Engineer: The target is an HPr-family phosphocarrier from Enterocloster. The site mixes a tryptophan and a proline with charged side chains and backbone groups, so a binder must cover greasy surface while satisfying its polar neighbours.

The target sequence: MQVVSARVTEPVGFHARPAAVAVTQAGRFKCSVELRYKDRTADMKSIIQIMKMGIPWDAQIEICCAGEDEKEAAEVIGRTMREKGLIE

The starting nanobody: QVQLVESGGGLVQAGGSLRLSCAASGYTSSITSMGWFRQAPGKEREGVAAMDLISGITLYADSVKGRFTISRDKGKNTVYLQMDSLKPEDTATYYCAAKVRLPNGFYKNQWGQGTQVTVSS

A model of the two together, with the target as the first chain:
């Protein structure tokens, strides 16, 4: 299991466009991708689950990748979301 | 580097109004969004209002909708928080925050020092 620990830099949090970016990146990989915030979890390949989490600006989150491509998934998802300004 | 300086805090009676200002200085062209957070003693810091400086889109916490208004000075890197119909539960330290694009293309949150707002009943 590979874990990306990050802080949200998107003022709208994970709604609308930011949620779509996250889903698109998670969907590239075969491994499971879980988004964790406090004691809640969501399948990061599900836009509805992400949006229902209500993740706000400055939230501390974890992205957990588990499966055969978990290392590449964590590296690519983490880098892409940082480049897109969703996390720091 | 970007510096954020808040002002306009103080003591006000319930039902009253205050206007907070946040002046940004330094590499202000790197700022893409600005907003306000607040933290009361013993509570986590929470978002209050935010503005995308490019599109002008605004966002508010449910607890302040209809009472607080974020705005900006079009010719300056200053954002304001107009706080009307203040309640004792609005008592907190208010922080200005900015989303900043770094030279390496990544982003970070930048924070001000905070200004105290106290609402007495």
């Amino acid at each position: 299991m590979q874990v990306v620990s990050a802080r949200v830099t998107e003022p709208v949090g994970f709604h609308a466009r930011p949620a779509a970016v996250a889903v698109t990146q998670a969907g590239r990989f075969k491994c499971s991708v879980e988004l964790r915030y406090k004691d809640r979890t969501a399948d990061m390949k599900s836009i509805i689950q992400i949006m229902k989490m209500g993740i706000p600006w400055d939230a501390q989150i974890e992205i957990c990748c588990a499966g055969e491509d978990e290392k590449e998934a964590a590296e690519v998802i983490g880098r892409t979301m940082r480049e897109k300004g969703l996390i720091e | 580097q970007v510096q954020l300086v808040e002002s306009g805090g103080g003591l006000v009676q319930a039902g009253g109004s205050l206007r907070l200002s946040c002046a940004a200085s330094g590499y202000t062209s790197s700022i893409t969004s600005m907003g306000w957070f607040r933290q009361a003693p013993g509570k986590e810091r929470e978002g209050v209002a935010a503005m995308d400086l490019i599109s002008g889109i605004t966002l508010y916490a449910d607890s302040v909708k209809g009472r607080f208004t974020i705005s900006r000075d079009k010719g300056k890197n200053t954002v304001y928080l107009q706080m009307d119909s203040l309640k004792p539960e609005d008592t907190a330290t208010y922080y200005c925050a900015a989303k900043v694009r770094l030279p390496n293309g990544f982003y970070k949150n930048q924070w001000g020092q905070g200004t105290q707002v106290t609402v007495s009943s």

Analyst: All structures and binding changes here are computed, not measured. Numbering is sequential along each chain, without an antibody scheme. Initially, binder Phe37, Ala50, Ala97 and Asn109 surround target Trp57, while binder Lys99 pairs with target Glu10.

Engineer: I only have budget for improvements. Does S33R qualify?

Analyst: It doesn't; predicted binding falls sharply. Ser33, in the binder's CDR1, grazes target Pro11. With arginine, no reliable complex emerges, perhaps for lack of room.

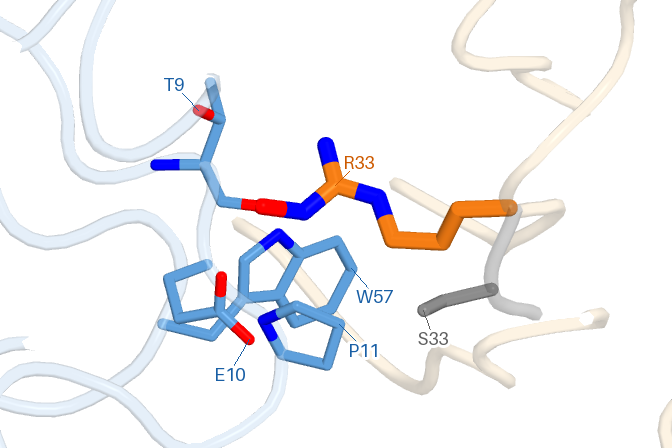
S33R near target Glu10, Pro11 and Trp57, with the old side chain gray, the new one orange and target residues blue. Only one of the repeated predictions is pictured each time, with dashes for its possible hydrogen bonds; the text counts only contacts that most of the models share.

Engineer: How would G35Y/A97F/G105N/Y107Q change engagement?

Analyst: It greatly weakens predicted engagement. Beforehand, binder Ala97 rests on target Trp57, and binder Tyr107 on target Lys84 and Gly85. Afterwards the binder's placement is uncertain, and no single mutation can be blamed.

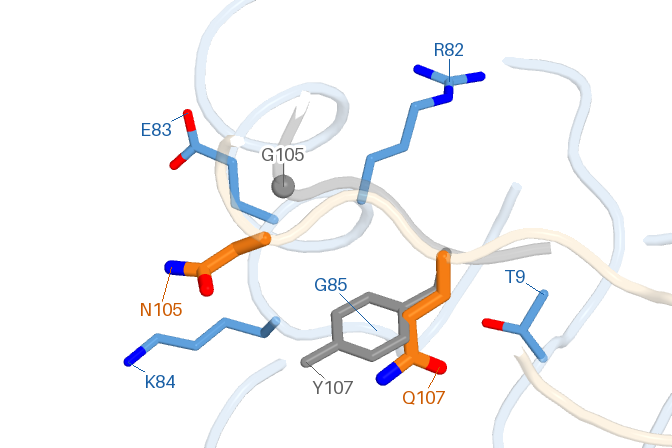
Y107Q/G105N overlaid on the earlier pose, near target Glu83, Lys84 and Gly85.

Engineer: Following F106R, how does the binder compare with the start?

Analyst: It is predicted to bind better, and becomes the best design so far. In CDR3, arginine lies against target Arg82 and Glu83, as phenylalanine does. A polar side chain may suit this charged helix, but it also brings like charge near Arg82, so the contacts leave the gain unexplained.

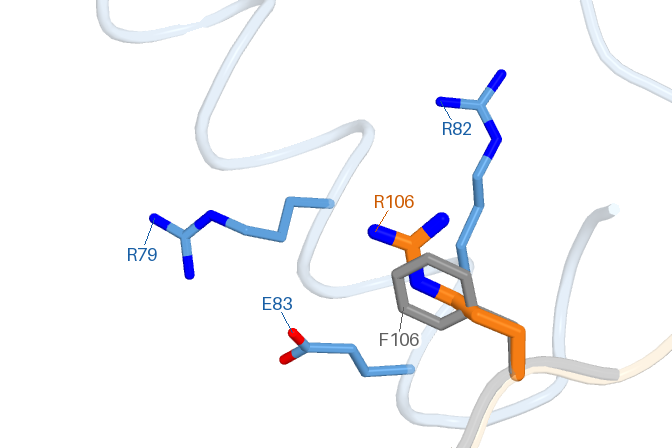
F106R beside target Arg79, Arg82 and Glu83.

Engineer: Would R101Y/N104G/R106Y/N109Y make the binder better?

Analyst: Probably not; it looks far worse, with no dependable pose. Binder Arg101 and Asn104 have no steady contacts to lose, whereas binder Asn109 hydrogen-bonds to target Val8, Trp57, Asp58 and Glu88. Tyrosine may crowd that spot, though its effect isn't isolated.

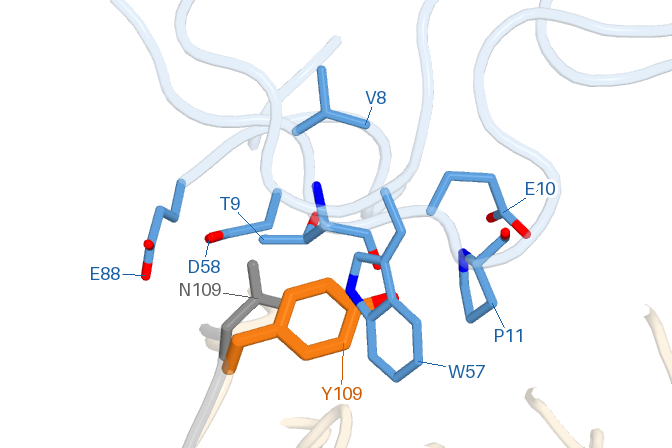
N109Y overlaid on the earlier pose, near target Val8, Trp57 and Asp58.

Engineer: Does N109T earn a place in the budget?

Analyst: It does; predicted binding rises, and it carries forward with Arg106. This CDR3 threonine keeps the packing and hydrogen bond with target Trp57 and the backbone bond to Glu88, but gives up target Val8, Thr9 and Asp58. Its compact branch may fit better, though the contacts alone don't show why.

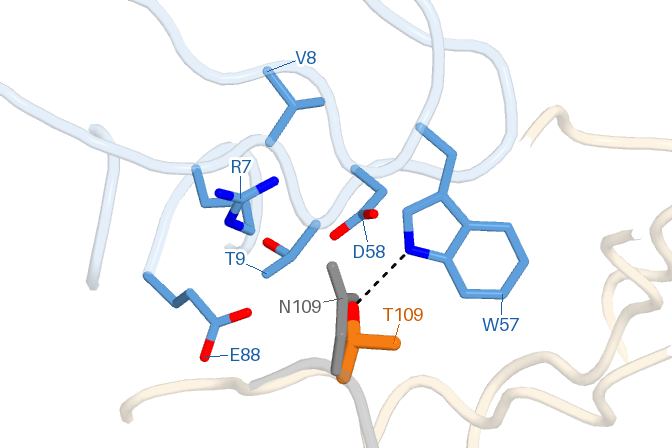
N109T among target Val8, Trp57, Asp58 and Glu88.

Engineer: What would D52R/K99A/R106Y/K108R do to engagement?

Analyst: Modelled engagement weakens greatly. Binder Lys99 packs against target Thr9, Pro11 and Gly85, forms a salt bridge with Glu10 and hydrogen-bonds to the Gly85 backbone; alanine hardly reaches the surface. Binder Arg52 picks up Glu10, which suggests that replacing the charge pair is not enough in this combination.

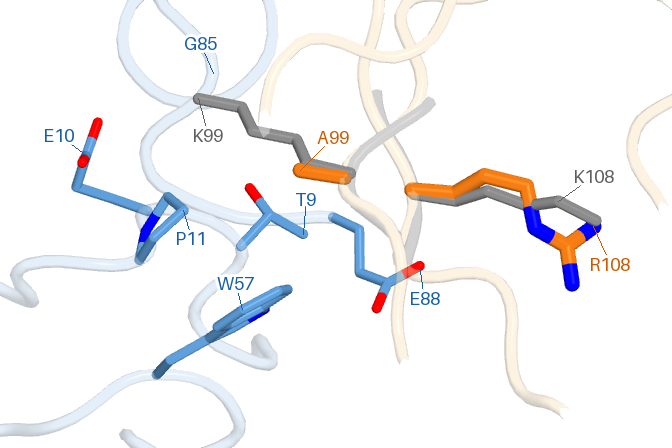
K99A/K108R near target Thr9, Glu10, Gly85 and Glu88.

Engineer: How does A97V compare with the best design so far?

Analyst: It is predicted to bind much worse. Like alanine, this CDR3 valine touches target Trp57, but the binder shifts. Despite new contacts along the target's Glu10 loop, binder Ala50, Phe37 and Glu44 lose target Trp57, Asp58 and Lys38, respectively. The extra methyl groups may act as a wedge.

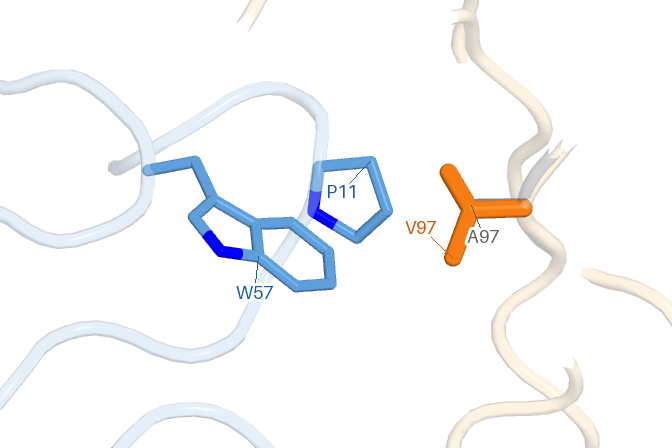
A97V near target Pro11 and Trp57, with the old binder overlaid on the new pose.

Engineer: Would K99T improve the binder?

Analyst: Probably not; the prediction is far worse and gives no trustworthy pose. Threonine is short and neutral, so it presumably cannot replace lysine's links to target Glu10 and Gly85.

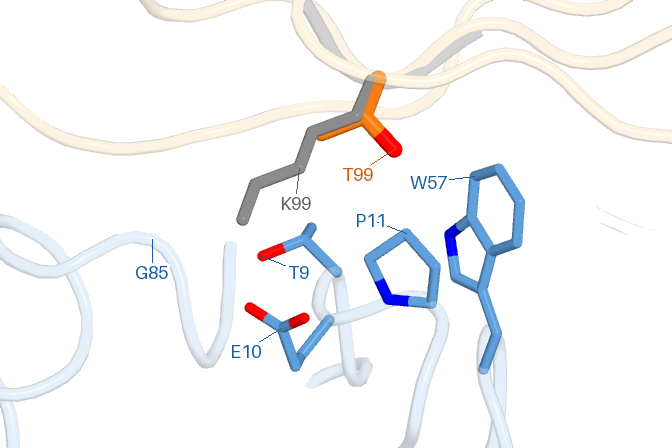
K99T overlaid on the earlier pose, near target Glu10 and Gly85.

Engineer: Does G35F/A98F/K99L/T109N qualify for my budget?

Analyst: No; expected binding drops steeply, and the docking is unresolved. Leucine cannot form lysine's salt bridge, two phenylalanines add bulk near target Trp57, and the favorable threonine is undone. Any of these could contribute.

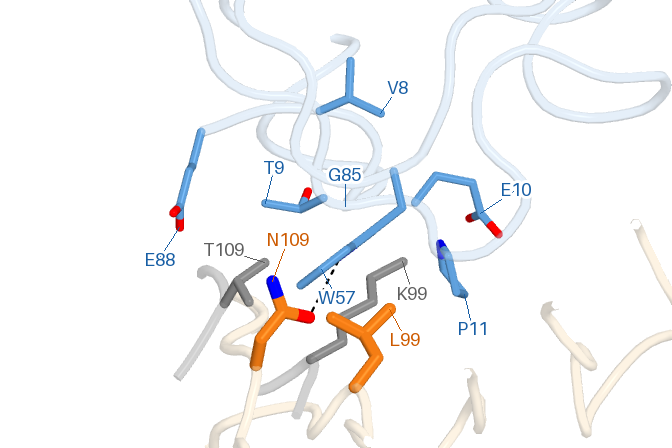
K99L/T109N near target Glu10, Trp57, Gly85 and Glu88.

Engineer: How would A97I alter engagement?

Analyst: It weakens predicted engagement severely. Isoleucine reaches target Pro11 as well as Trp57, but the binder moves and loses the same contacts as with valine. Binder Arg45 also ends up near the like charge of target Arg7.

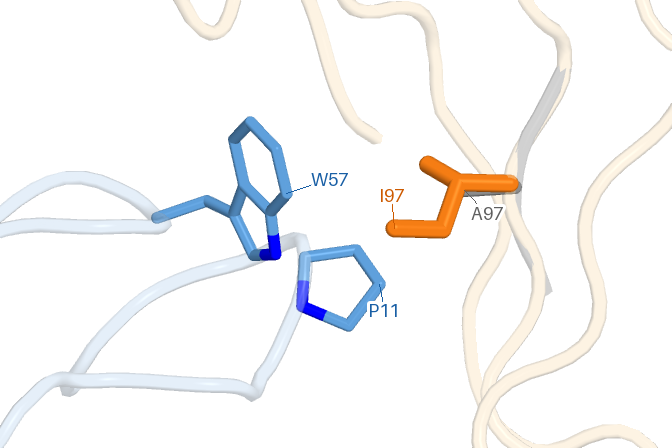
A97I near target Pro11 and Trp57, with the old binder overlaid on the new pose.

Engineer: After S33L, how does the binder compare?

Analyst: Its computed binding is much worse. Where serine only brushes target Pro11, leucine presses against Pro11 and Trp57, and binder Ala50 loses Trp57. Despite contacts gained elsewhere, the bulk seems to disturb the fit around that ring.

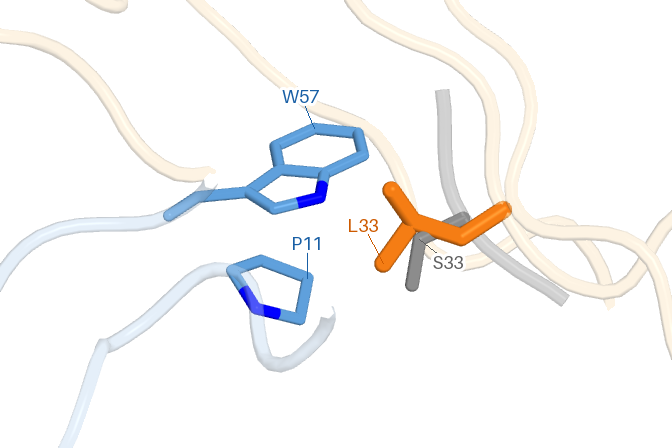
S33L beside target Pro11 and Trp57.

Engineer: Would M34S/I57P/R106K/T109Y make a better design?

Analyst: Probably not; it looks far worse, without a credible complex. Tyrosine replaces the threonine bonded to target Trp57, while serine and proline might unsettle the nanobody's fold. Their effects can't be separated.

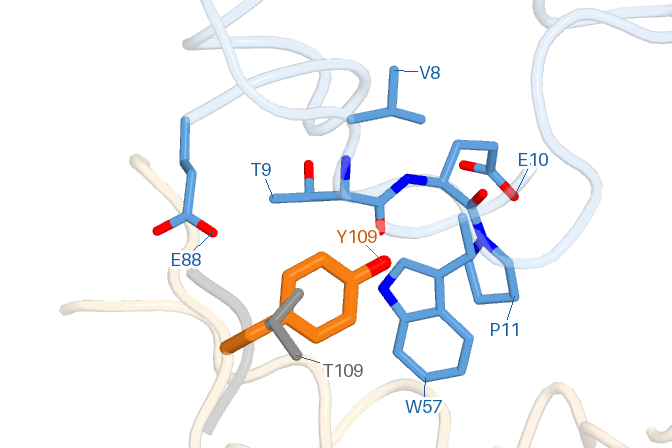
T109Y overlaid on the earlier pose, near target Trp57 and Glu88.

Engineer: Is A97F alone worth the budget?

Analyst: It isn't; predicted binding plunges. Alanine's contact with target Trp57 gives way to no settled arrangement. Together with valine and isoleucine, this suggests room for little beyond a methyl group.

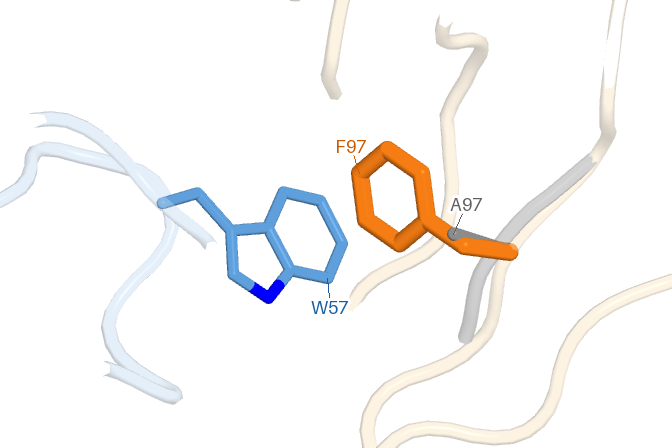
A97F overlaid on the earlier pose, beside target Trp57.

Engineer: How would R106W affect engagement?

Analyst: Modelled engagement is much weaker. Tryptophan keeps arginine's contact with target Arg82 but loses Glu83. Removing the like charge apparently doesn't compensate for a poorer fit along the helix.

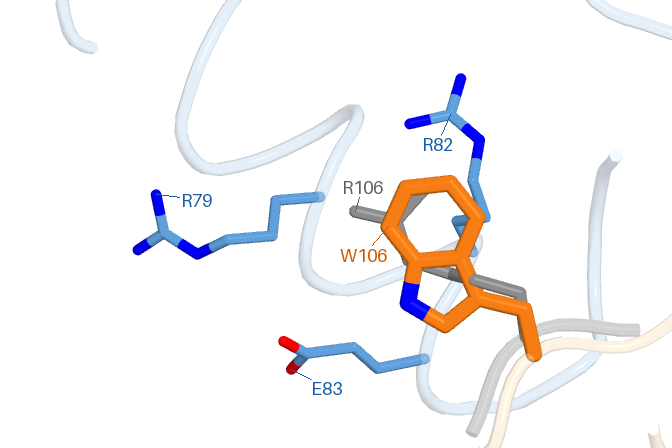
R106W beside target Arg79, Arg82 and Glu83.

Engineer: Following S33A/D52N/P103S/R106Y, where does the binder stand?

Analyst: It is predicted to bind better than the best design so far, and all four mutations carry forward. Binder Ala33 settles against target Pro11, and binder Tyr106 holds target Arg82 and Glu83 without the like charge. Binder positions 52 and 103 make no steady contact before or after. Alanine and tyrosine are plausible contributors, but neither is isolated.

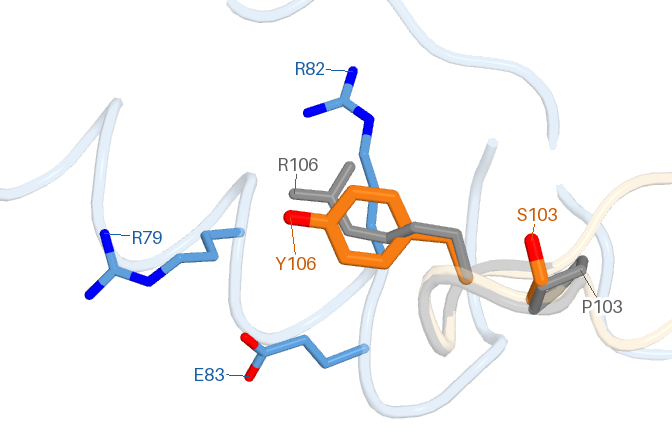
R106Y/P103S with target Arg79, Arg82 and Glu83.

Engineer: Would G105V make that design better?

Analyst: Probably not; it looks far worse. Valine leans on target Glu83, which glycine only skims, and binder Tyr106 loses that contact. The loop may need glycine's small size or backbone freedom.

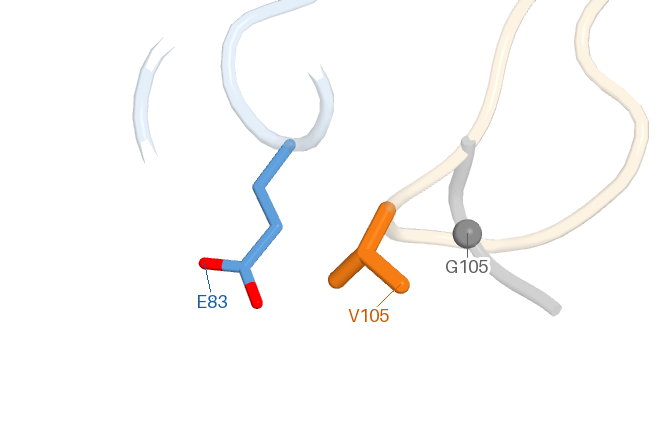
G105V beside target Glu83.

Engineer: Does G35R qualify as an improvement?

Analyst: It doesn't; predicted binding falls heavily, leaving no convincing pose. Binder Gly35 sits at the edge of contact with target Trp57, where a long, charged side chain probably cannot fit.

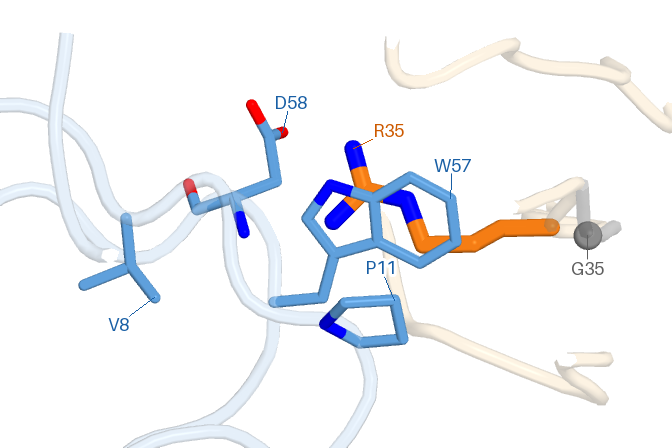
G35R overlaid on the earlier pose, near target Trp57 and Asp58.

Engineer: Which design comes out best overall?

Analyst: The one carrying S33A/D52N/P103S/F106Y/N109T, predicted to be far better than the start, with a confidently modelled interface.

Its sequence: QVQLVESGGGLVQAGGSLRLSCAASGYTSSITAMGWFRQAPGKEREGVAAMNLISGITLYADSVKGRFTISRDKGKNTVYLQMDSLKPEDTATYYCAAKVRLSNGYYKTQWGQGTQVTVSS

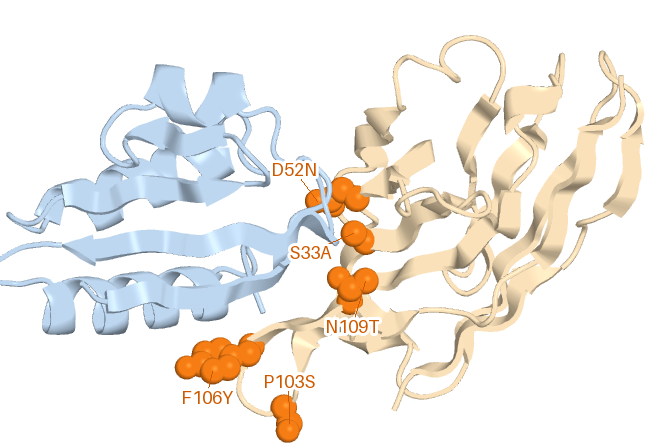
The final complex, target pale blue and binder pale orange, with side chains that differ from the start as orange spheres.

Engineer: What does this target want from a binder?

Analyst: The predictions favor a close fit around target Trp57, lined by binder Phe37, Ala50 and Ala97, with Thr109 supplying a hydrogen bond. They favor a long, positive Lys99 on the binder to reach target Glu10 and the Gly85 backbone, and a small residue at binder position 33 beside target Pro11. Binder position 106 does best spanning target Arg82 and Glu83 with some polarity, as arginine and tyrosine do. In the final model, framework Glu44 and Arg45 add salt bridges to target Lys38 and Asp58.

On the binder, the predictions argue against shortening Lys99, adding bulk at 33, 35, 97 or 105, and placing tryptophan at 106. A larger side chain here can gain a contact of its own while costing its neighbours theirs.